User: The target is a UrcA family protein from Chitinimonas.

Target sequence: MLPRLTLILLVSVSALAELPEKYSAVYYEQLQGKEKARCDKYVTELKVIDKRKSMGRVQPWDMEKMQAKQKKIEKDYDKYCLRLP

Starting nanobody, numbered sequentially along its chain: EVQLVESGGGVVQPGGSLRLSCAASGFNFRVIISYWYRQAAGIERELIASITAAGRTDYVDSVKGRFTISRDNSENTMYLQMNSLRAEDTGLYYCAKLILTRDSDDGYRVIIIVVWGQGTLVTVSS

Here is the predicted structure of the unmutated complex.
């Protein structure tokens, strides 16, 4: 019983942890309140998209829509979360 | 192009003090973490202290209580106050910074790089 639960948890964690380093919260930790929450949301959405793409069951029209959403989120993250002076 | 310039090295007697500085210059960058490394003859370069943009510090055990890392309000200059210096502290001291900057090939993308200074020599001898 314990070995099955442990195995399932390890697989789940591994599948969710593959975003590039630039999406680590350390790069926007100075933000607070709604600004920080926006960046946390961007990272969460990118993780969901990454997982969906890795599963290989996405229809072509949904893939196009998902890729457009991904590009917009990545651009907005750089703009709002990785601000330069 | 971001450049780091260290200063403040020199010759000092055991028990003495020195203050090192690291000034960053350039455009369109933000410092995330600043580091001090040192390299003694015949030894690999070692991390000795770090400070984040939020002000969190970390030190290796051999310098704790003797060295203090700090930064100015602009986060473009950082310092290492070295007290109670020992002969074993002799070496070349390097500043390094983890920065955010724009990709030269894609001006909309932000990238993360590490920039190094050229080092400043500290000699502790009687």
């Amino acid at each position: 019983m314990l070995p099955r639960l442990t195995l399932i948890l390890l697989v789940s964690v591994s599948a969710l942890a593959e975003l590039p380093e630039k999406y680590s919260a350390v790069y926007y930790e100075q933000l607070q309140g709604k600004e920080k929450a926006r960046c946390d949301k961007y990272v969460t959405e990118l993780k969901v998209i990454d997982k969906r793409k890795s599963m290989g069951r996405v229809q072509p029209w949904d893939m196009e829509k998902m890729q457009a959403k991904q590009k917009k989120i990545e651009k907005d993250y750089d703009k709002y979360c990785l601000r330069l002076p | 192009e971001v450049q780091l310039v260290e200063s403040g090295g020199g010759v000092v007697q055991p028990g003495g003090s020195l203050r090192l500085s690291c000034a960053a210059s350039g455009f369109n960058f933000r410092v995330i973490i600043s580091y001090w490394y040192r390299q003694a003859a015949g030894i690999e370069r070692e991390l000795i202290a770090s400070i984040t943009a939020a002000g969190r510090t970390d030190y290796v055990d051999s310098v704790k209580g003797r060295f203090t890392i700090s930064r100015d309000n602009s986060e473009n200059t950082m310092y290492l106050q070295m007290n109670s210096l020992r002969a074993e502290d002799t070496g070349l001291y390097y500043c390094a910074k983890l920065i955010l900057t724009r990709d030269s090939d894609d001006g909309y993308r932000v990238i993360i790089i590490v920039v190094w200074g050229q080092g400043t020599l500290v000699t502790v001898s009687s």

Expert: All structures here come from models, and the effects on binding are computed from them rather than measured.

User: The first mutant is p.Arg30Leu. In the binder's CDR1, Arg30 hydrogen-bonds to the backbone of target Tyr27 and Arg83. What happens with leucine?

Expert: Predicted binding is weaker, so the starting sequence remains the working design. The mutant cannot be placed reliably on the target, but a leucine side chain has no hydrogen-bond donors, so it probably loses both links.

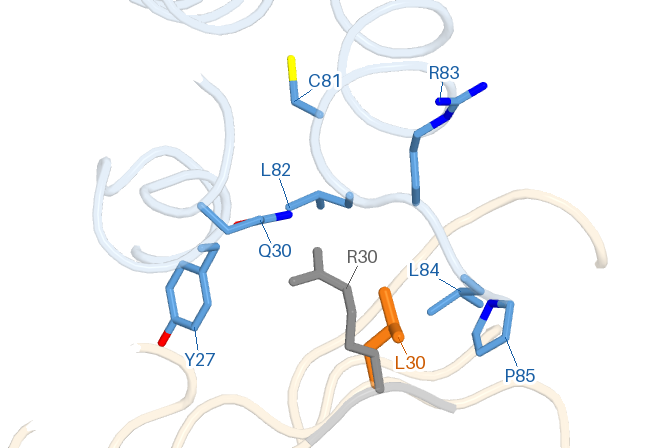
Binder p.Arg30Leu is overlaid on the earlier pose near target Tyr27 and Arg83, with the old side chain gray, the new one orange and target residues blue. These views use one predicted model apiece and draw its polar contacts as dashes; a bond that most other predictions lack is treated as absent in the text.

User: Binder Leu98, in CDR3, rests against target Tyr27. How does p.Leu98Phe fare?

Expert: It is a poorer predicted binder, and Leu98 stays. Its new contacts are uncertain. Two aromatic rings can pack well together, but phenylalanine may be too bulky and rigid for the space beside this tyrosine.

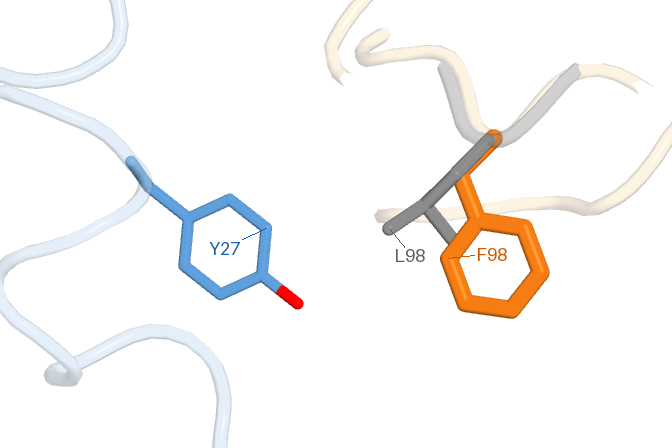
Binder p.Leu98Phe is superimposed on the earlier pose beside target Tyr27.

User: What about p.Val110Leu? Binder Val110, also in CDR3, makes backbone hydrogen bonds to target Lys22 and Asp78 and sits against Asp78 and Leu82.

Expert: Computed binding goes down, so valine is kept. No dependable pose emerges. The longer side chain could push the loop away from the target and strain those backbone bonds.

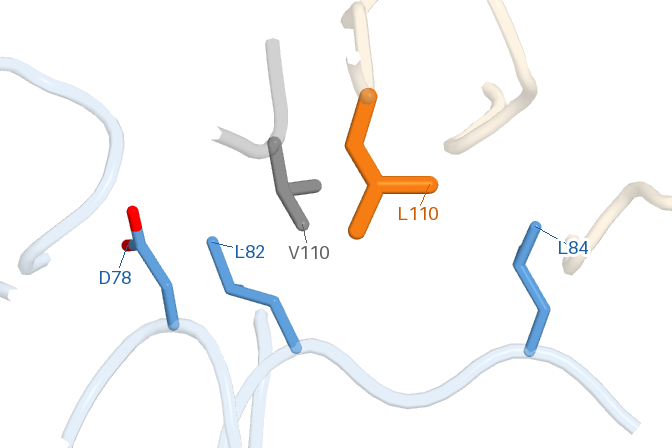
Binder p.Val110Leu is shown with target Asp78, Leu82 and Leu84.

User: Binder Arg102 in CDR3 lies against target Leu84. What does p.Arg102Pro do?

Expert: This substitution is predicted to impair binding and is left out. The bound arrangement is unresolved. Arginine's long hydrocarbon stem can cover a leucine, whereas proline has less reach and restricts the backbone, and either difference could matter.

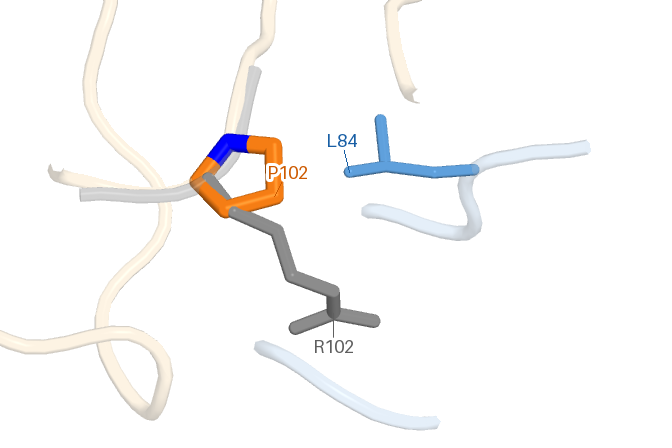
Binder p.Arg102Pro is placed on the earlier pose next to target Leu84.

User: In CDR2, binder Ala54 only grazes target Glu29. What follows from p.Ala54Arg?

Expert: Predicted affinity is higher, and this mutant becomes the working design. Arg54 lies along target Glu29, forms a salt bridge with it and hydrogen-bonds to its backbone. Elsewhere, binder Ile112 gains contact with target Glu21. The likely benefit is that a long, positive side chain engages an acidic residue that alanine could hardly reach.

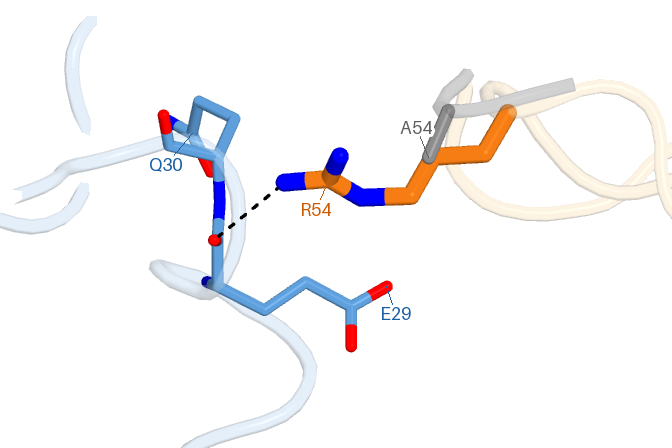
Binder p.Ala54Arg appears with target Glu29 and Gln30.

User: With Arg54 in place, how does p.Ile32Val compare? Binder Ile32, in CDR1, contacts target Tyr27.

Expert: Predicted affinity is lower, so Ile32 is retained. There is no trustworthy pose to inspect. Valine keeps isoleucine's branching but is one carbon smaller, which may loosen the packing against the tyrosine.

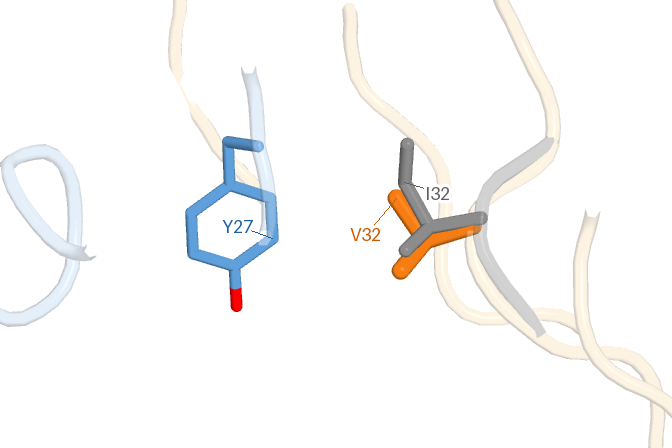
Binder p.Ile32Val is mapped onto the earlier pose beside target Tyr27.

User: Mutant p.Val110Ala shrinks the binder residue that sits against target Asp78 and Leu82. What is the result?

Expert: Binding is predicted to be weaker, and the working design is unchanged. The contacts cannot be assigned with confidence. Alanine can in principle make the same backbone hydrogen bonds, so lost side-chain packing is a plausible cause.

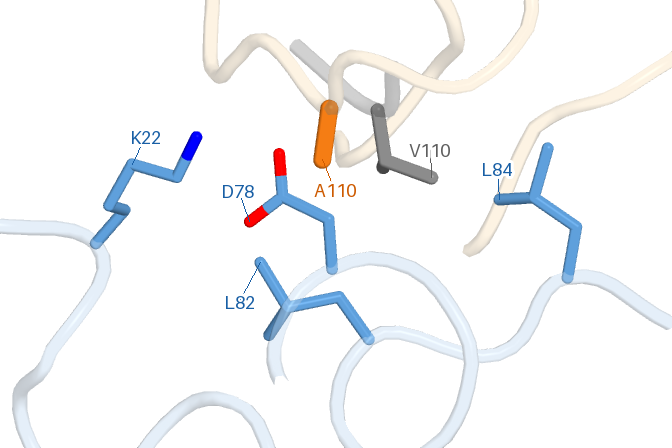
Binder p.Val110Ala is drawn among target Lys22, Asp78, Leu82 and Leu84.

User: And p.Val110Thr, at that same site beside target Asp78 and Leu82?

Expert: Threonine gives a poorer predicted binder, so valine stays. The mutant's placement is uncertain. Threonine has nearly valine's shape, with a hydroxyl replacing one methyl, which suggests that the site favors nonpolar character as well as a particular size.

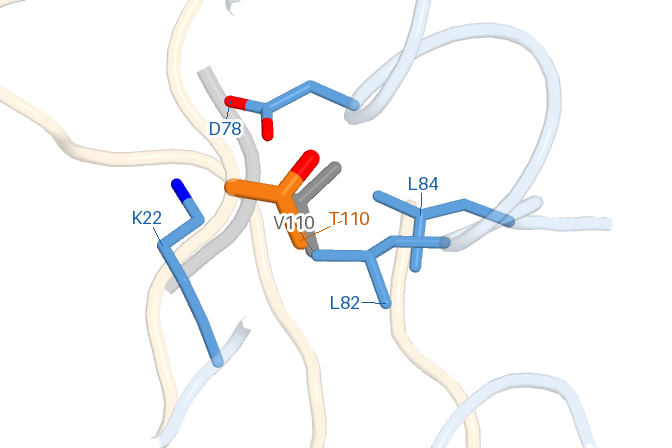
Target Lys22, Asp78, Leu82 and Leu84 are shown around binder p.Val110Thr.

User: What does p.Arg30Tyr do to the binder, given that Arg30 bonds to the backbone of target Tyr27 and Arg83?

Expert: Computed binding goes down sharply, and Arg30 is kept. No reliable bound structure is available. Tyrosine can donate a hydrogen bond, but a single hydroxyl on a stiff ring probably cannot bridge two stretches of backbone as arginine's flexible arm and several donors do.

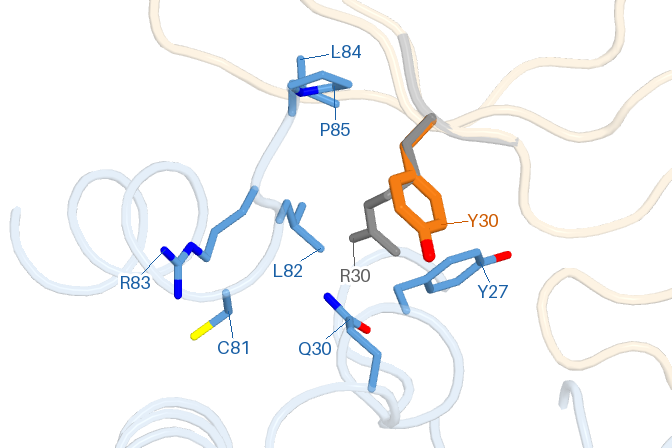
Binder p.Arg30Tyr is overlaid on the earlier pose near target Tyr27, Gln30 and Arg83.

User: Mutant p.Ile32Leu swaps the binder's isoleucine against target Tyr27 for its isomer. How does that go?

Expert: Predicted affinity is much lower, so isoleucine remains. The new packing cannot be established. Leucine has the same volume but branches farther from the backbone. Together with the valine result, this suggests that both length and branching matter here.

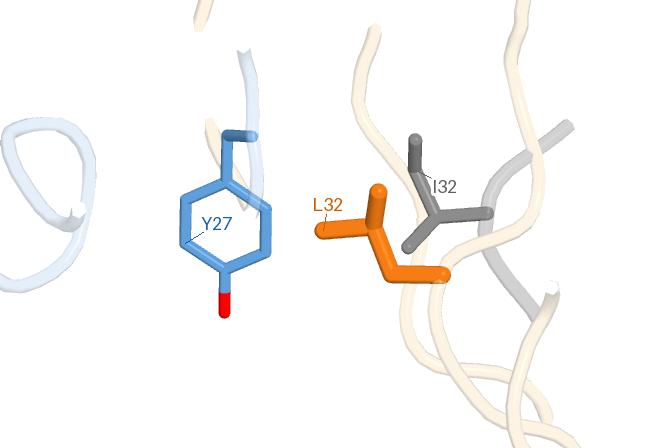
Binder p.Ile32Leu is shown next to target Tyr27.

User: Binder Tyr108 in CDR3 makes only glancing contact with target Lys75 and Asp78. What about p.Tyr108Phe?

Expert: It is predicted to impair binding and is not carried forward. The pose is uncertain, and the faint original contacts do not explain the result. Removing the hydroxyl may leave the ring less suited to its charged surroundings.

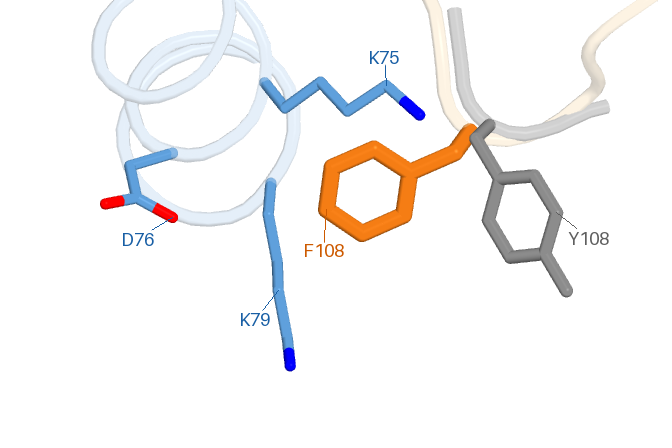
Binder p.Tyr108Phe appears with target Lys75, Asp76 and Lys79.

User: How does p.Arg30Leu behave now that the binder carries Arg54? Arg30 still links to the backbone of target Tyr27 and Arg83.

Expert: Predicted binding is again weaker, and Arg30 stays. As before, the mutant has no dependable pose. The added contact at target Glu29 apparently does not make those backbone hydrogen bonds dispensable.

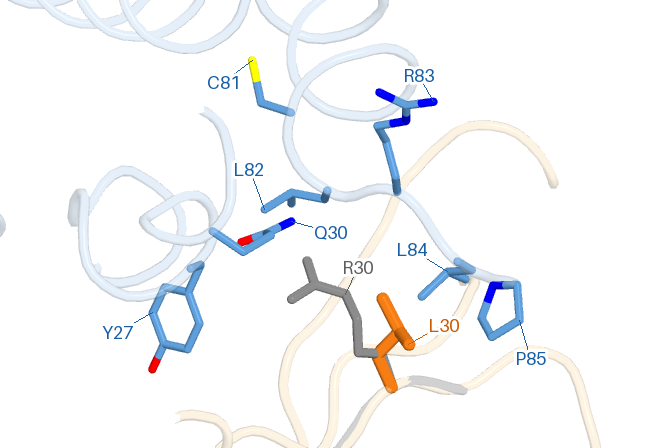
Binder p.Arg30Leu is superimposed on the earlier pose near target Tyr27, Gln30 and Arg83.

User: Consider p.Arg54Gly/p.Arg109Pro. Binder Arg54 holds target Glu29 through packing, a salt bridge and a hydrogen bond, while binder Arg109 in CDR3 just brushes target Lys22 and Asp78.

Expert: This is a far poorer predicted binder, and neither substitution is kept. Its interface is unresolved. Glycine removes the side chain that engages Glu29, and proline might distort the backbone next to binder Val110. Because they change together, the loss cannot be assigned to either alone.

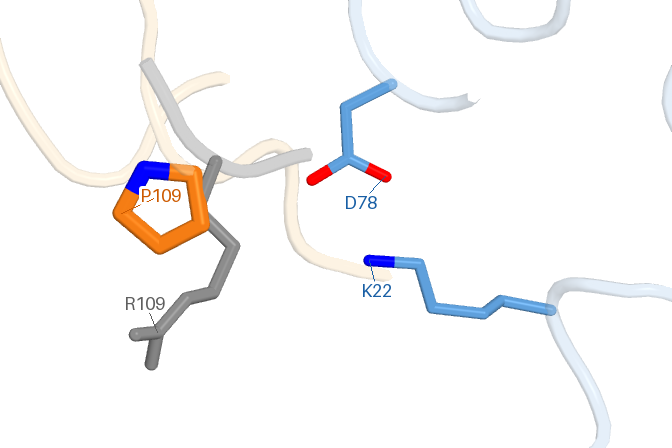
Binder p.Arg109Pro is drawn with target Lys22 and Asp78.

User: What happens with p.Arg102Thr/p.Arg109Tyr? Binder Arg102 leans on target Leu84, and binder Arg109 lightly contacts target Lys22 and Asp78.

Expert: Predicted binding is much weaker, so both arginines remain. The new contacts are unclear. Threonine may fall short of Leu84, and tyrosine removes a positive charge near Asp78, but their separate effects are unknown.

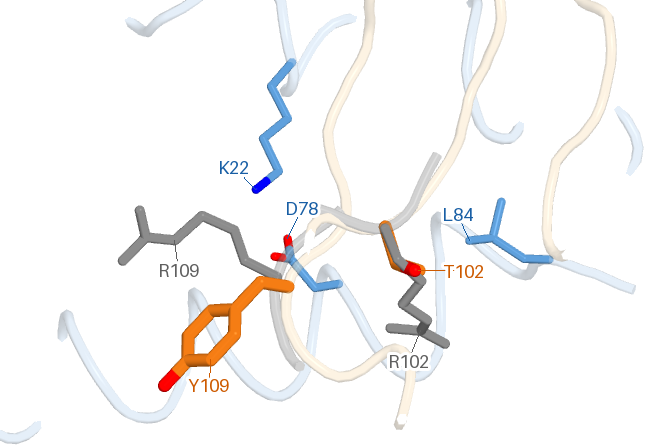
Binder p.Arg102Thr/p.Arg109Tyr is placed on the earlier pose with target Lys22, Asp78 and Leu84.

User: In CDR1, binder Asn28 skims target Leu84 and Pro85. How does p.Asn28Ile do?

Expert: Computed binding goes down a long way, and Asn28 is retained. The mutant cannot be positioned with confidence, and such marginal contacts do not account for so large a loss. Asparagine may support a loop shape that isoleucine adopts poorly.

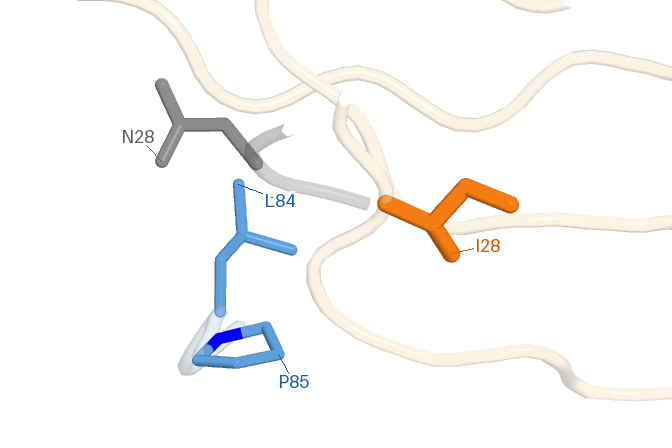
Binder p.Asn28Ile is mapped onto the earlier pose beside target Leu84 and Pro85.

User: Binder Ile112 in CDR3 sits against target Glu21, Lys22 and Tyr27. What does p.Ile112Pro do?

Expert: It is predicted to improve binding and joins Arg54 in the working design. Pro112 keeps the packing against Lys22 and Tyr27 but not Glu21. Meanwhile, binder Ile32 gains contact with target Val26, and binder Val110 with target Leu84. The compact ring may steady CDR3 and let nearby nonpolar side chains settle closer to the target.

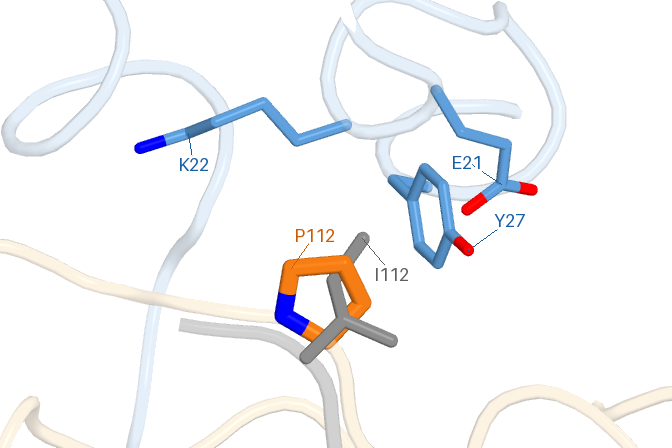
Binder p.Ile112Pro is shown with target Glu21, Lys22 and Tyr27.

User: On that background, what about p.Ser104Pro/p.Tyr108Asp? Both are in the binder's CDR3, where Ser104 has no lasting contact with the target and Tyr108 only grazes target Asp78.

Expert: Computed binding goes up, and both substitutions enter the working design. Pro104 still makes no stable contact and Asp108 hardly meets Asp78, but neighboring binder Arg109 now packs against target Asp78 and forms a salt bridge with it. The pair may reshape the loop so that this arginine is better placed, although neither substitution can be credited alone.

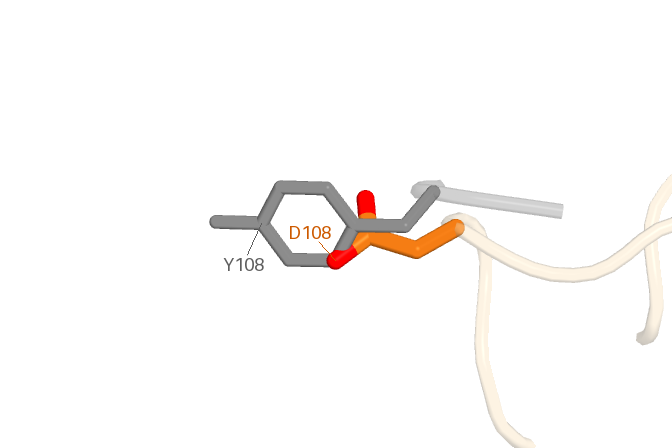
Binder p.Tyr108Asp is shown with no target residue near enough to be drawn.

User: Which design comes out best overall?

Expert: It is the one carrying p.Ala54Arg/p.Ser104Pro/p.Tyr108Asp/p.Ile112Pro. Its predicted binding is much stronger than that of the starting nanobody, and its interface is modelled with moderate confidence.

Its sequence is: EVQLVESGGGVVQPGGSLRLSCAASGFNFRVIISYWYRQAAGIERELIASITARGRTDYVDSVKGRFTISRDNSENTMYLQMNSLRAEDTGLYYCAKLILTRDPDDGDRVIPIVVWGQGTLVTVSS

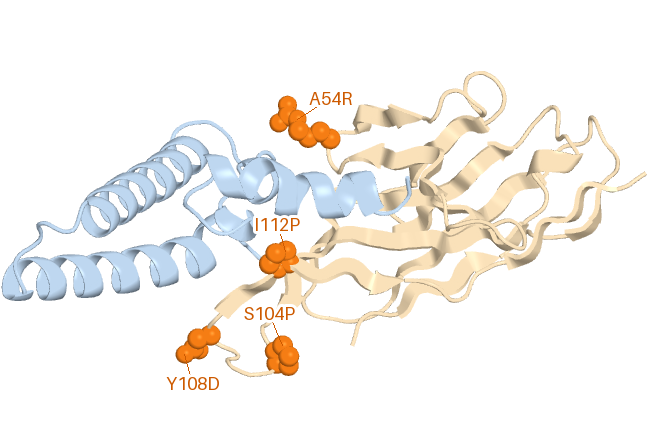
The whole final complex is shown with the target pale blue, the binder pale orange and the side chains that differ from the start as orange spheres.

User: What does this target want from a binder?

Expert: The predictions favor closely fitted nonpolar packing around target Tyr27, Leu82 and Leu84. Binder Ile32, Leu98, Leu100 and Pro112 gather around Tyr27, while Leu100 and Val110 cover Leu82, and Arg102 and Val110 meet Leu84. Among the residues compared, the preferences are isoleucine at binder position 32, leucine at 98, proline at 112 and valine at 110, where backbone hydrogen bonds also reach target Lys22 and Asp78. Binder framework residue Tyr37 contacts target Leu2, though neither Tyr37 nor Leu100 is tested by substitution.

They also favor arginines for the polar contacts. Binder Arg30 bridges the backbone of target Tyr27 and Arg83 and, in the best design, hydrogen-bonds to target Gln30. Binder Arg54 keeps its packing against target Glu29 and its bond to that backbone, although the earlier salt bridge is no longer evident. Binder Arg109 pairs with target Asp78 despite lying near the like charge of target Lys22.

The predictions argue against replacing binder Arg30 with leucine or tyrosine, shortening Arg102, or assuming that conservative swaps at positions 32, 98 and 110 are harmless. Light contact does not make a position free to change, as Asn28 shows. Proline depends on its setting: it is favored at 112, and at 104 together with Asp108, but disfavored at 102, and at 109 together with Gly54.